# A minibinder's interface with a Streptomyces peptidoglycan-binding protein

The target was a peptidoglycan-binding protein from Streptomyces.

Target sequence: MQLRYWKRTFVSGLAVAAIAAATLAGTSAAATAAPSGVPQAIAAEIAPQAVENLGLTVRQAKGVQRRYKETGYDPGTIDGYLGTNSWKAIQRGHRAQGRYSGPIDGIVGPETIKAQQRSLKQFWGYTGAIDGIAGPGTRAAFARFADWCVALYGY

Starting minibinder, 66 residues: SIEELKRKLLEIFQDFQDWVNSGEAADYLGDDGSPEAIAAFRETAGEYFADQDEVAEELLRRRAEQ

Here is the predicted structure of the unmutated complex.
Amino acid sequence: MQLRYWKRTFVSGLAVAAIAAATLAGTSAAATAAPSGVPQAIAAEIAPQAVENLGLTVRQAKGVQRRYKETGYDPGTIDGYLGTNSWKAIQRGHRAQGRYSGPIDGIVGPETIKAQQRSLKQFWGYTGAIDGIAGPGTRAAFARFADWCVALYGY
Amino acid sequence: SIEELKRKLLEIFQDFQDWVNSGEAADYLGDDGSPEAIAAFRETAGEYFADQDEVAEELLRRRAEQ
Repeated sequence: MQLRYWKRTFVSGLAVAAIAAATLAGTSAAATAAPSGVPQAIAAEIAPQAVENLGLTVRQAKGVQRRYKETGYDPGTIDGYLGTNSWKAIQRGHRAQGRYSGPIDGIVGPETIKAQQRSLKQFWGYTGAIDGIAGPGTRAAFARFADWCVALYGY
Repeated sequence: SIEELKRKLLEIFQDFQDWVNSGEAADYLGDDGSPEAIAAFRETAGEYFADQDEVAEELLRRRAEQ
């Protein structure tokens, strides 16, 4: 039962330093429980860069936010919505590991997504191209990372 | 205990990171790119994922008892 642990590998710096997260957004979700959809659509239009979860659930995003906080990158409030502060934390983490050289602006643009894809390819099963497009493969690998965070921290 | 399971989950990930960052993983994914080398990498990565999933499931089970 232990033969899978025999293989030794060394160094934790890349994934640990690169992975911690945050959010602003909850405004549309927190303010509007209405299932009609209108308030949520209006909130998304009003604050288009406030939240980008890349398909993560609130629970998954909380796990990601907690991971970034625990690894030294302030994600903002741990509320399950990856807002500007969360994405700045993610960008700082990737910059520290040499995966990101763009501005720390919290904007989920192609260079931020490429940095994500580099990390997800190394550690979370992403097999696609480093193309800066958050397609289904990128989102699935990000969810795998998030699920690991949820298990670790208990969300 | 939950603390021991958390430590184990982090250790599994640490060992995986170390393996990925070693030159050995590069040989599997480098320009050799043979089907056999790629399959070997994916088999090893899959073992780490399975180990992580097992510990993660136990953590979730223990937390649900809280």

All structures were computed rather than measured, as was every judgment of whether an edit raised, lowered or preserved binding.

## Helix 2 and the loop before it

The first variant changed D to P at position 53, in the binder's helix 2, where the aspartate formed a salt bridge with target R144. Per the predictions, this edit compromised binding severely, and the starting design remained the running best. The variant could not be placed reliably on the target. Proline has neither a negative charge nor a backbone amide hydrogen, so it probably cost the salt bridge and disturbed the helix as well.

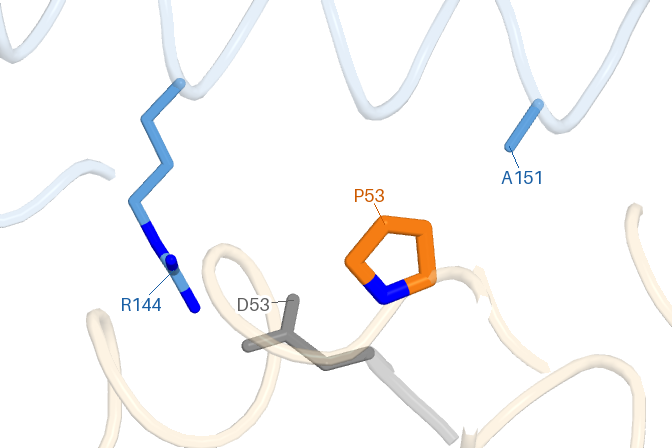
D to P at position 53, overlaid on the earlier pose, with the old side chain in gray, the new one in orange and target R144 and A151 in blue. In every panel, a dashed line is a polar contact in that particular model; a bond that most other predictions lack is treated as absent in the text.

The next variant changed G to P at position 33, a loop position with no steady target contact. This binder was predicted to be tighter than the running best and took its place. P33 only grazed target K121, but the pose shifted. Binder Y28 now packed against target K121 and hydrogen-bonded to the backbone of target Y126, while binder Q52 gained a hydrogen bond to target W148. Glycine allows many backbone conformations and proline few, so the edit may have steadied the loop in a useful shape.

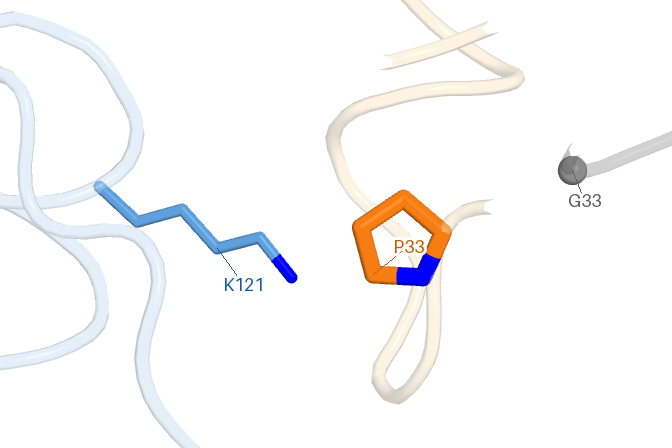
G to P at position 33 beside target K121, with the old binder overlaid on the new pose.

With P33 carried forward, a variant combined G to I at position 30 and L to P at position 60. The backbone of G30, in the loop, hydrogen-bonded to target K121, and L60, in helix 2, rested against target A151. What the pair did, basically, was reduce predicted binding sharply. No dependable complex emerged. A branched isoleucine might not tolerate the loop geometry that glycine allowed, and proline might break the helix, but the two effects could not be separated.

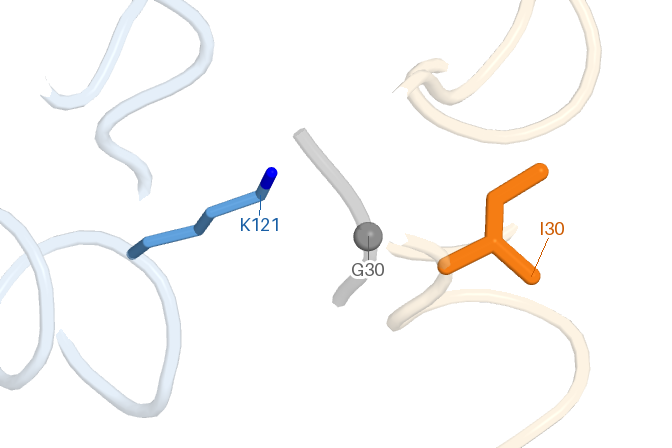
G to I at position 30, overlaid on the earlier pose near target K121.

## The helical faces against target F123, W148 and L152

Another variant paired K to Y at position 6 with F to V at position 49. K6, in helix 1, lay against target L152, and F49, in helix 2, met target F123 in the shifted pose. In models of the complex, this variant bound far less favorably than the running best. Its placement was uncertain. Valine is much shorter than phenylalanine and may have left a gap beside the target's ring, although the tyrosine could also have been responsible.

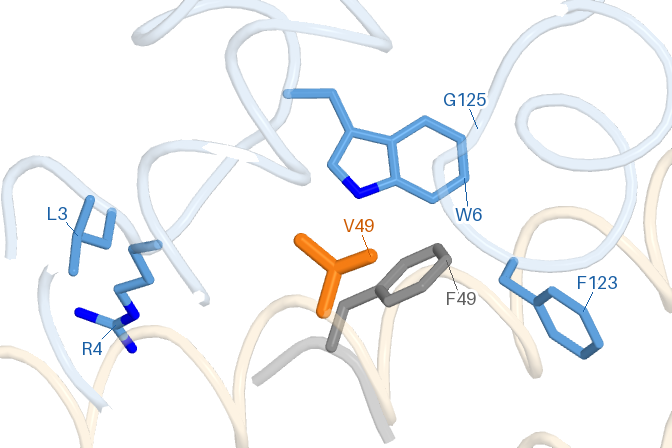
F to V at position 49, overlaid on the earlier pose with target W6, F123 and G125.

Next came F to Y at position 16 together with L to Y at position 59. F16, in helix 1, packed against target F123, whereas L59, in helix 2, only brushed target A151. The binder with both tyrosines was predicted to underperform the running best by a wide margin. There was no trustworthy structure to inspect. A hydroxyl buried without a partner at position 16 is one possible cause, and extra bulk at position 59 is another.

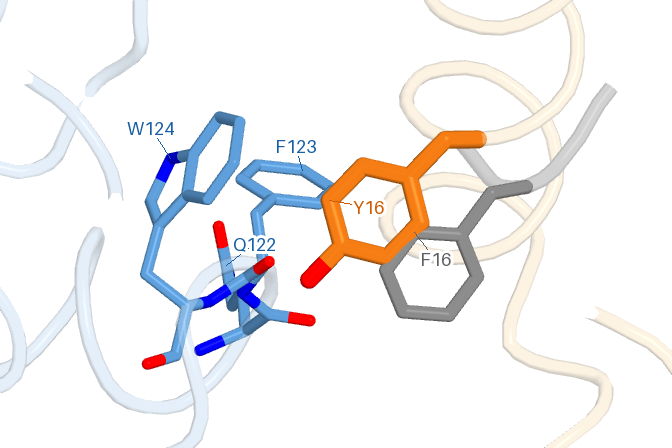
F to Y at position 16, overlaid on the earlier pose with target Q122, F123 and W124.

The following variant changed L to H at position 10 and F to L at position 49. L10, in helix 1, contacted target W148 and L152, and F49 contacted target F123. By computation, these edits appeared to compromise binding badly. The binder found no well-defined position. Histidine brought polarity to a hydrophobic contact and leucine removed an aromatic ring, so either could have weakened the packing. Both replacements of F49 came with a second edit, which left its own importance unproven.

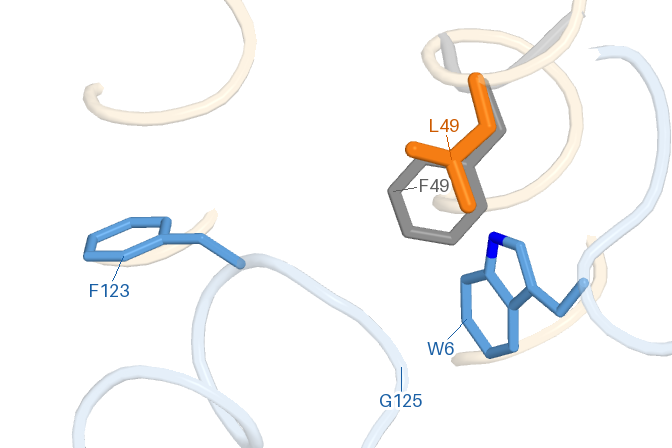
F to L at position 49, overlaid on the earlier pose with target W6, F123 and G125.

Two neighbors in helix 2 then changed together, Q to F at position 52 and D to I at position 53. Q52 hydrogen-bonded to target W148, and D53, since the pose shift, had lain against target L3 and R4. The predicted outcome was a far looser binder than the running best. No reliable contacts could be read. Phenylalanine cannot reproduce the glutamine's hydrogen bond, and isoleucine removed a negative charge near an arginine, so this patch may need polar side chains.

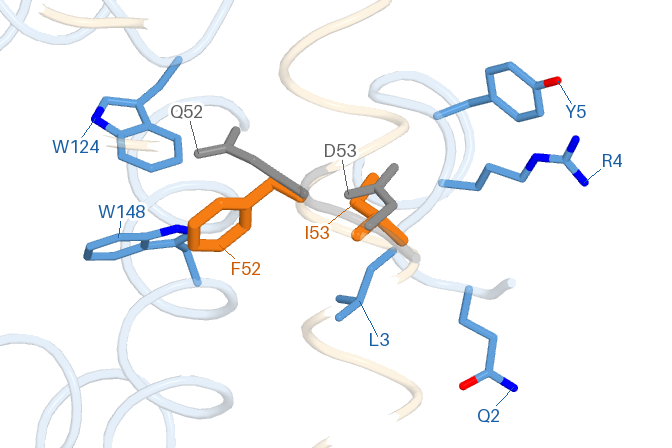
Q to F at position 52 and D to I at position 53, overlaid on the earlier pose with target L3, R4 and W148.

A single edit followed, L to F at position 9. This helix 1 leucine packed against target W148 and L152, alongside binder L10. In essence, the edit greatly reduced predicted binding. The complex had no convincing arrangement. Both side chains are hydrophobic, so the likely difficulty was shape: a broad, rigid ring may not fit a space that suits a branched leucine.

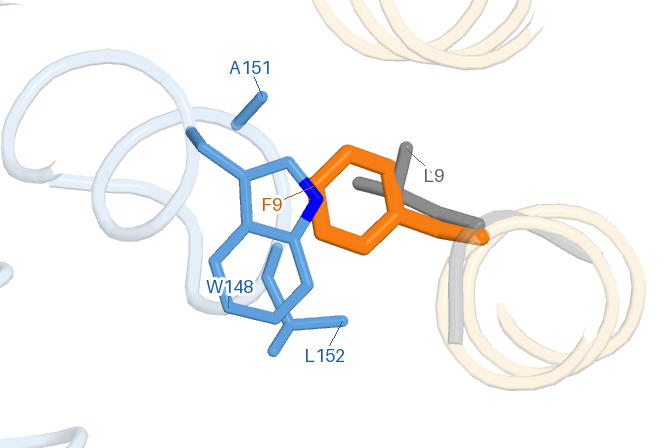
L to F at position 9, overlaid on the earlier pose with target W148, A151 and L152.

The next edit was L to E at position 59, where the leucine made only slight contact with target A151. In the modelled complex, the variant bound much less favorably than the running best. It could not be positioned with confidence, and so small a contact hardly explains so large a loss. Perhaps L59 helped hold the binder's helices together, or another negative charge was unwelcome in an already acidic stretch.

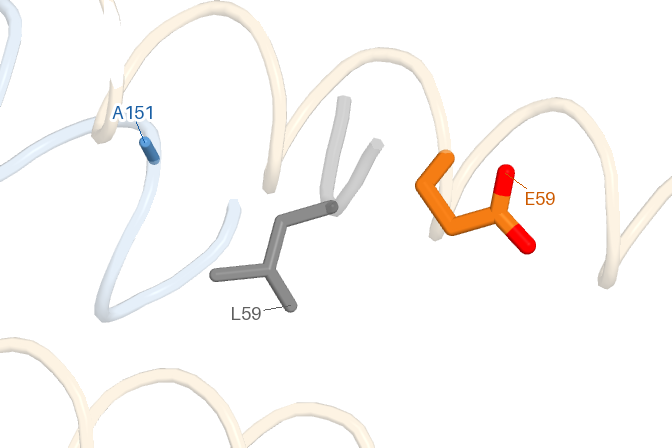
L to E at position 59, overlaid on the earlier pose near target A151.

Another variant changed L to W at position 9, replacing the leucine that met target W148 and L152. The binder with this edit was computed to fall far short of the running best. Its binding geometry was unresolved. Tryptophan is larger still than phenylalanine, which supported the inference that room was limited here. An aromatic residue on the target does not necessarily call for an aromatic partner.

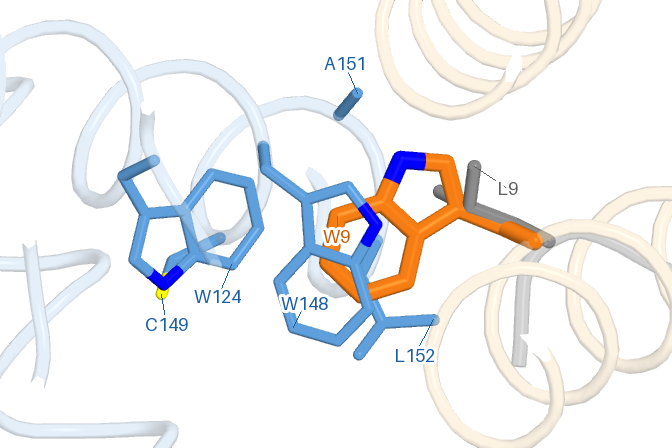
L to W at position 9, overlaid on the earlier pose with target W124, W148 and L152.

L to W at position 9 was then combined with D to Y at position 53. The leucine touched target W148 and L152, and the aspartate touched target L3 and R4. Per the predictions, the combination impaired binding heavily. Again no credible complex formed. The tryptophan alone had been enough for a large loss, so all that could be said of the tyrosine was that it offered no rescue.

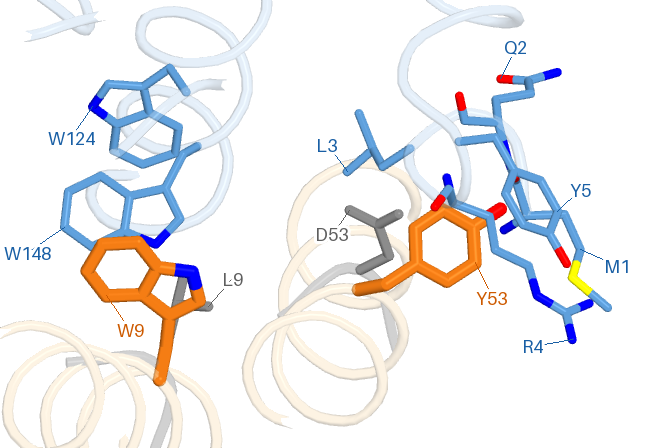
L to W at position 9 and D to Y at position 53, overlaid on the earlier pose with target L3, R4, W124 and W148.

## The patches around target L152 and K121

The next variant changed K to I at position 6 and P to Q at position 33. K6 leaned on target L152, and P33 lightly touched target K121. This binder was expected to be much looser than the running best. Its contacts could not be established. Giving up the proline may have returned flexibility to the loop, though isoleucine, which branches close to the backbone, may also have fitted poorly.

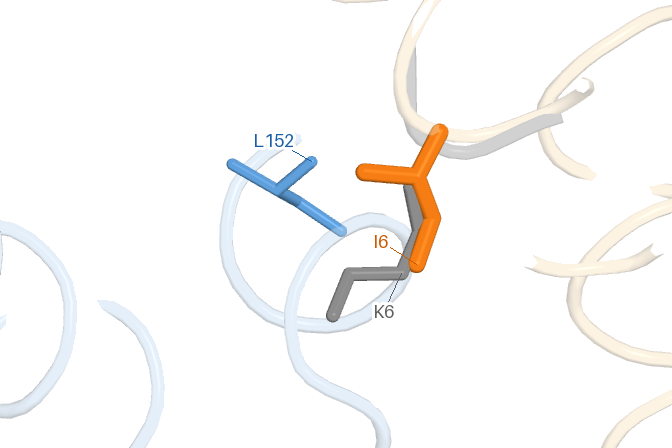
K to I at position 6, overlaid on the earlier pose near target L152.

Another pair was K to Q at position 6 and R to M at position 42. K6 packed against target L152, while R42, in helix 2, just reached target T127. What these edits did was boost predicted binding, and both were carried into the new running best.

Q6 kept the packing against target L152 and added a hydrogen bond to its backbone, while M42 grazed target T9 and T127. Binder Y28 gained a hydrogen bond to the backbone of target K121, although packing was lost between binder L29 and target K121 and between binder L60 and target A151. Glutamine's amide suits an exposed backbone group and may explain the gain, but neither edit was tested alone.

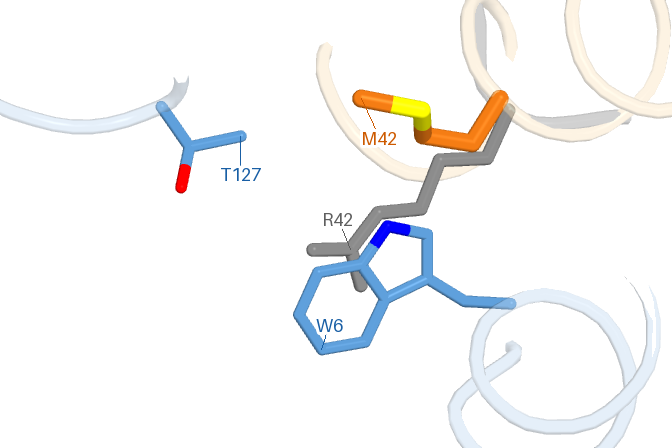
R to M at position 42 with target W6 and T127, the old binder overlaid on the new pose.

On that background came A to L at position 56, in helix 2, where the alanine made marginal contact with target A151. In models of the complex, this variant bound far less favorably than the running best. L56 did pack against target W6 and A151, but binder L9 lost its contact with target W148, and binder F49 lost its contact with target F123. The larger side chain probably acted as a wedge, gaining local contacts at the expense of more valuable ones.

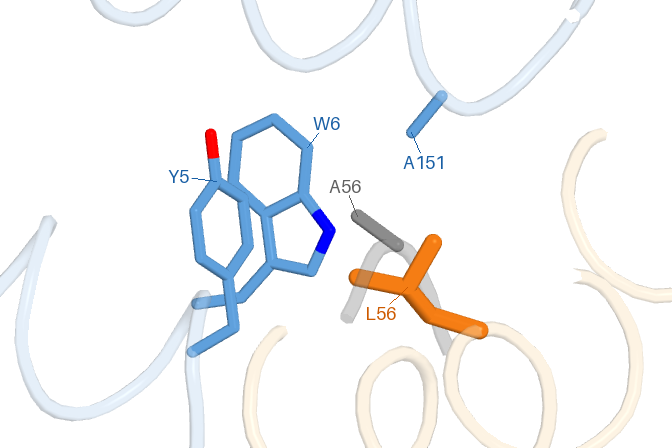
A to L at position 56, with target Y5, W6 and A151.

The following edit was F to Y at position 41, in helix 2, where the ring skimmed target K121 and Q122. The binder with this edit was predicted to outbind the running best and replaced it. Y41 hydrogen-bonded to the backbone of both target residues. Tyrosine differs from phenylalanine only by a hydroxyl, so the ring was probably already well placed to present that group to polar partners.

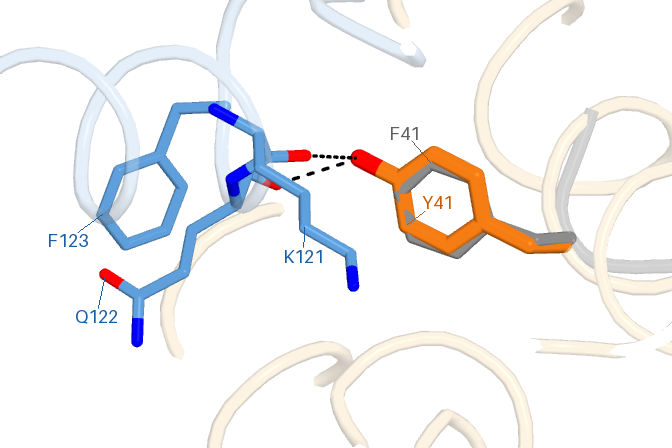
F to Y at position 41, with target K121, Q122 and F123.

## Helix 1 beside target W148

With Y41 retained, a variant changed L to Y at position 9, where the leucine still sat against target W148 and L152. By computation, the edit appeared to compromise binding severely. No reliable placement was found. As with the other rings tried here, excess bulk was the simplest explanation.

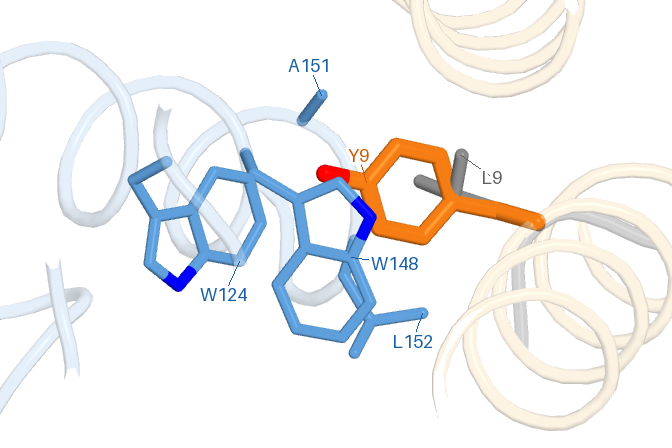
L to Y at position 9, overlaid on the earlier pose with target W124, W148, A151 and L152.

L to W at position 9 was also tested on this running best, again replacing the leucine against target W148 and L152. The prediction was a far looser binder, and L9 stayed. The complex remained poorly defined, suggesting that the edits kept elsewhere had made no extra room here.

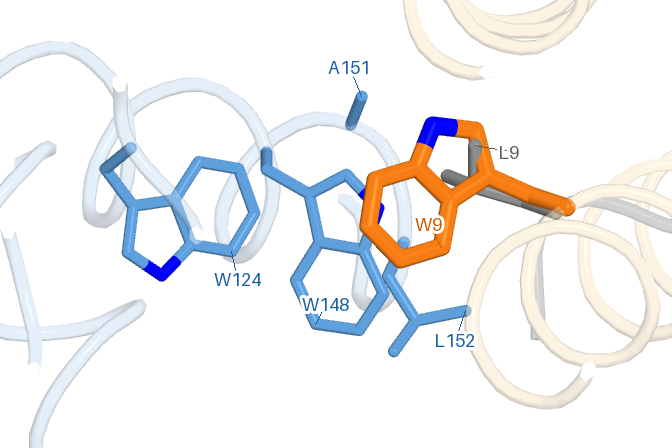
L to W at position 9, overlaid on the earlier pose with target W124, W148, A151 and L152.

## The whole interface

The overall best design carried K to Q at position 6, G to P at position 33, F to Y at position 41 and R to M at position 42. It was predicted to bind far better than the starting design, and its interface was modelled with confidence.

Final sequence: SIEELQRKLLEIFQDFQDWVNSGEAADYLGDDPSPEAIAAYMETAGEYFADQDEVAEELLRRRAEQ

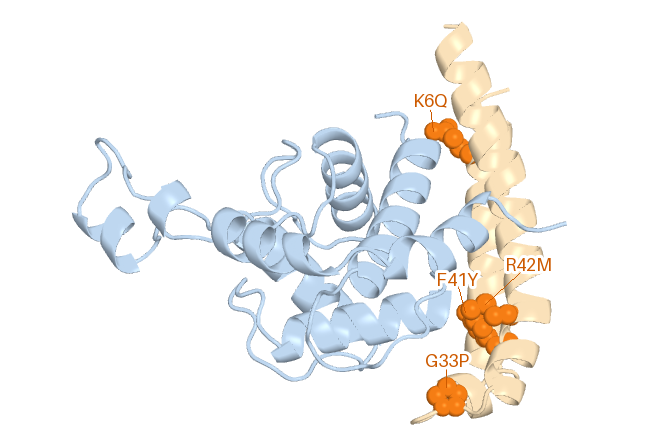
The whole final complex, with the target in pale blue, the binder in pale orange and the side chains that differ from the start as orange spheres.

The predictions favored a closely fitted hydrophobic center. Binder L9 and L10 covered target W148 and L152, and binder F13 spanned target F123, W124 and W148. Binder F16, Q17, V20 and F49 gathered around target F123, with F49 also reaching target W6.

Around that center, they favored hydrogen bonds, mostly to the target's backbone. Binder Q6 bonded to target L152, and binder R63 to target A151 and L152. Binder Y28 bonded to target K121 and Y126, binder Y41 to target K121 and Q122, and binder Q52 to target W148. The preferred binder loop had glycine at position 30 and proline at position 33, and the nearby M42 rested on target G125.

The clearest things to avoid in the binder were aromatic rings at position 9, proline at position 53, leucine's bulk at position 56 and glutamate at position 59. Edits at positions 10, 16, 30, 49, 52 and 60 were tested only in pairs, so those warnings were less certain. Overall, the predictions favored leaving the central packing intact, restraining the loop, and placing polar groups where the target's backbone could accept them.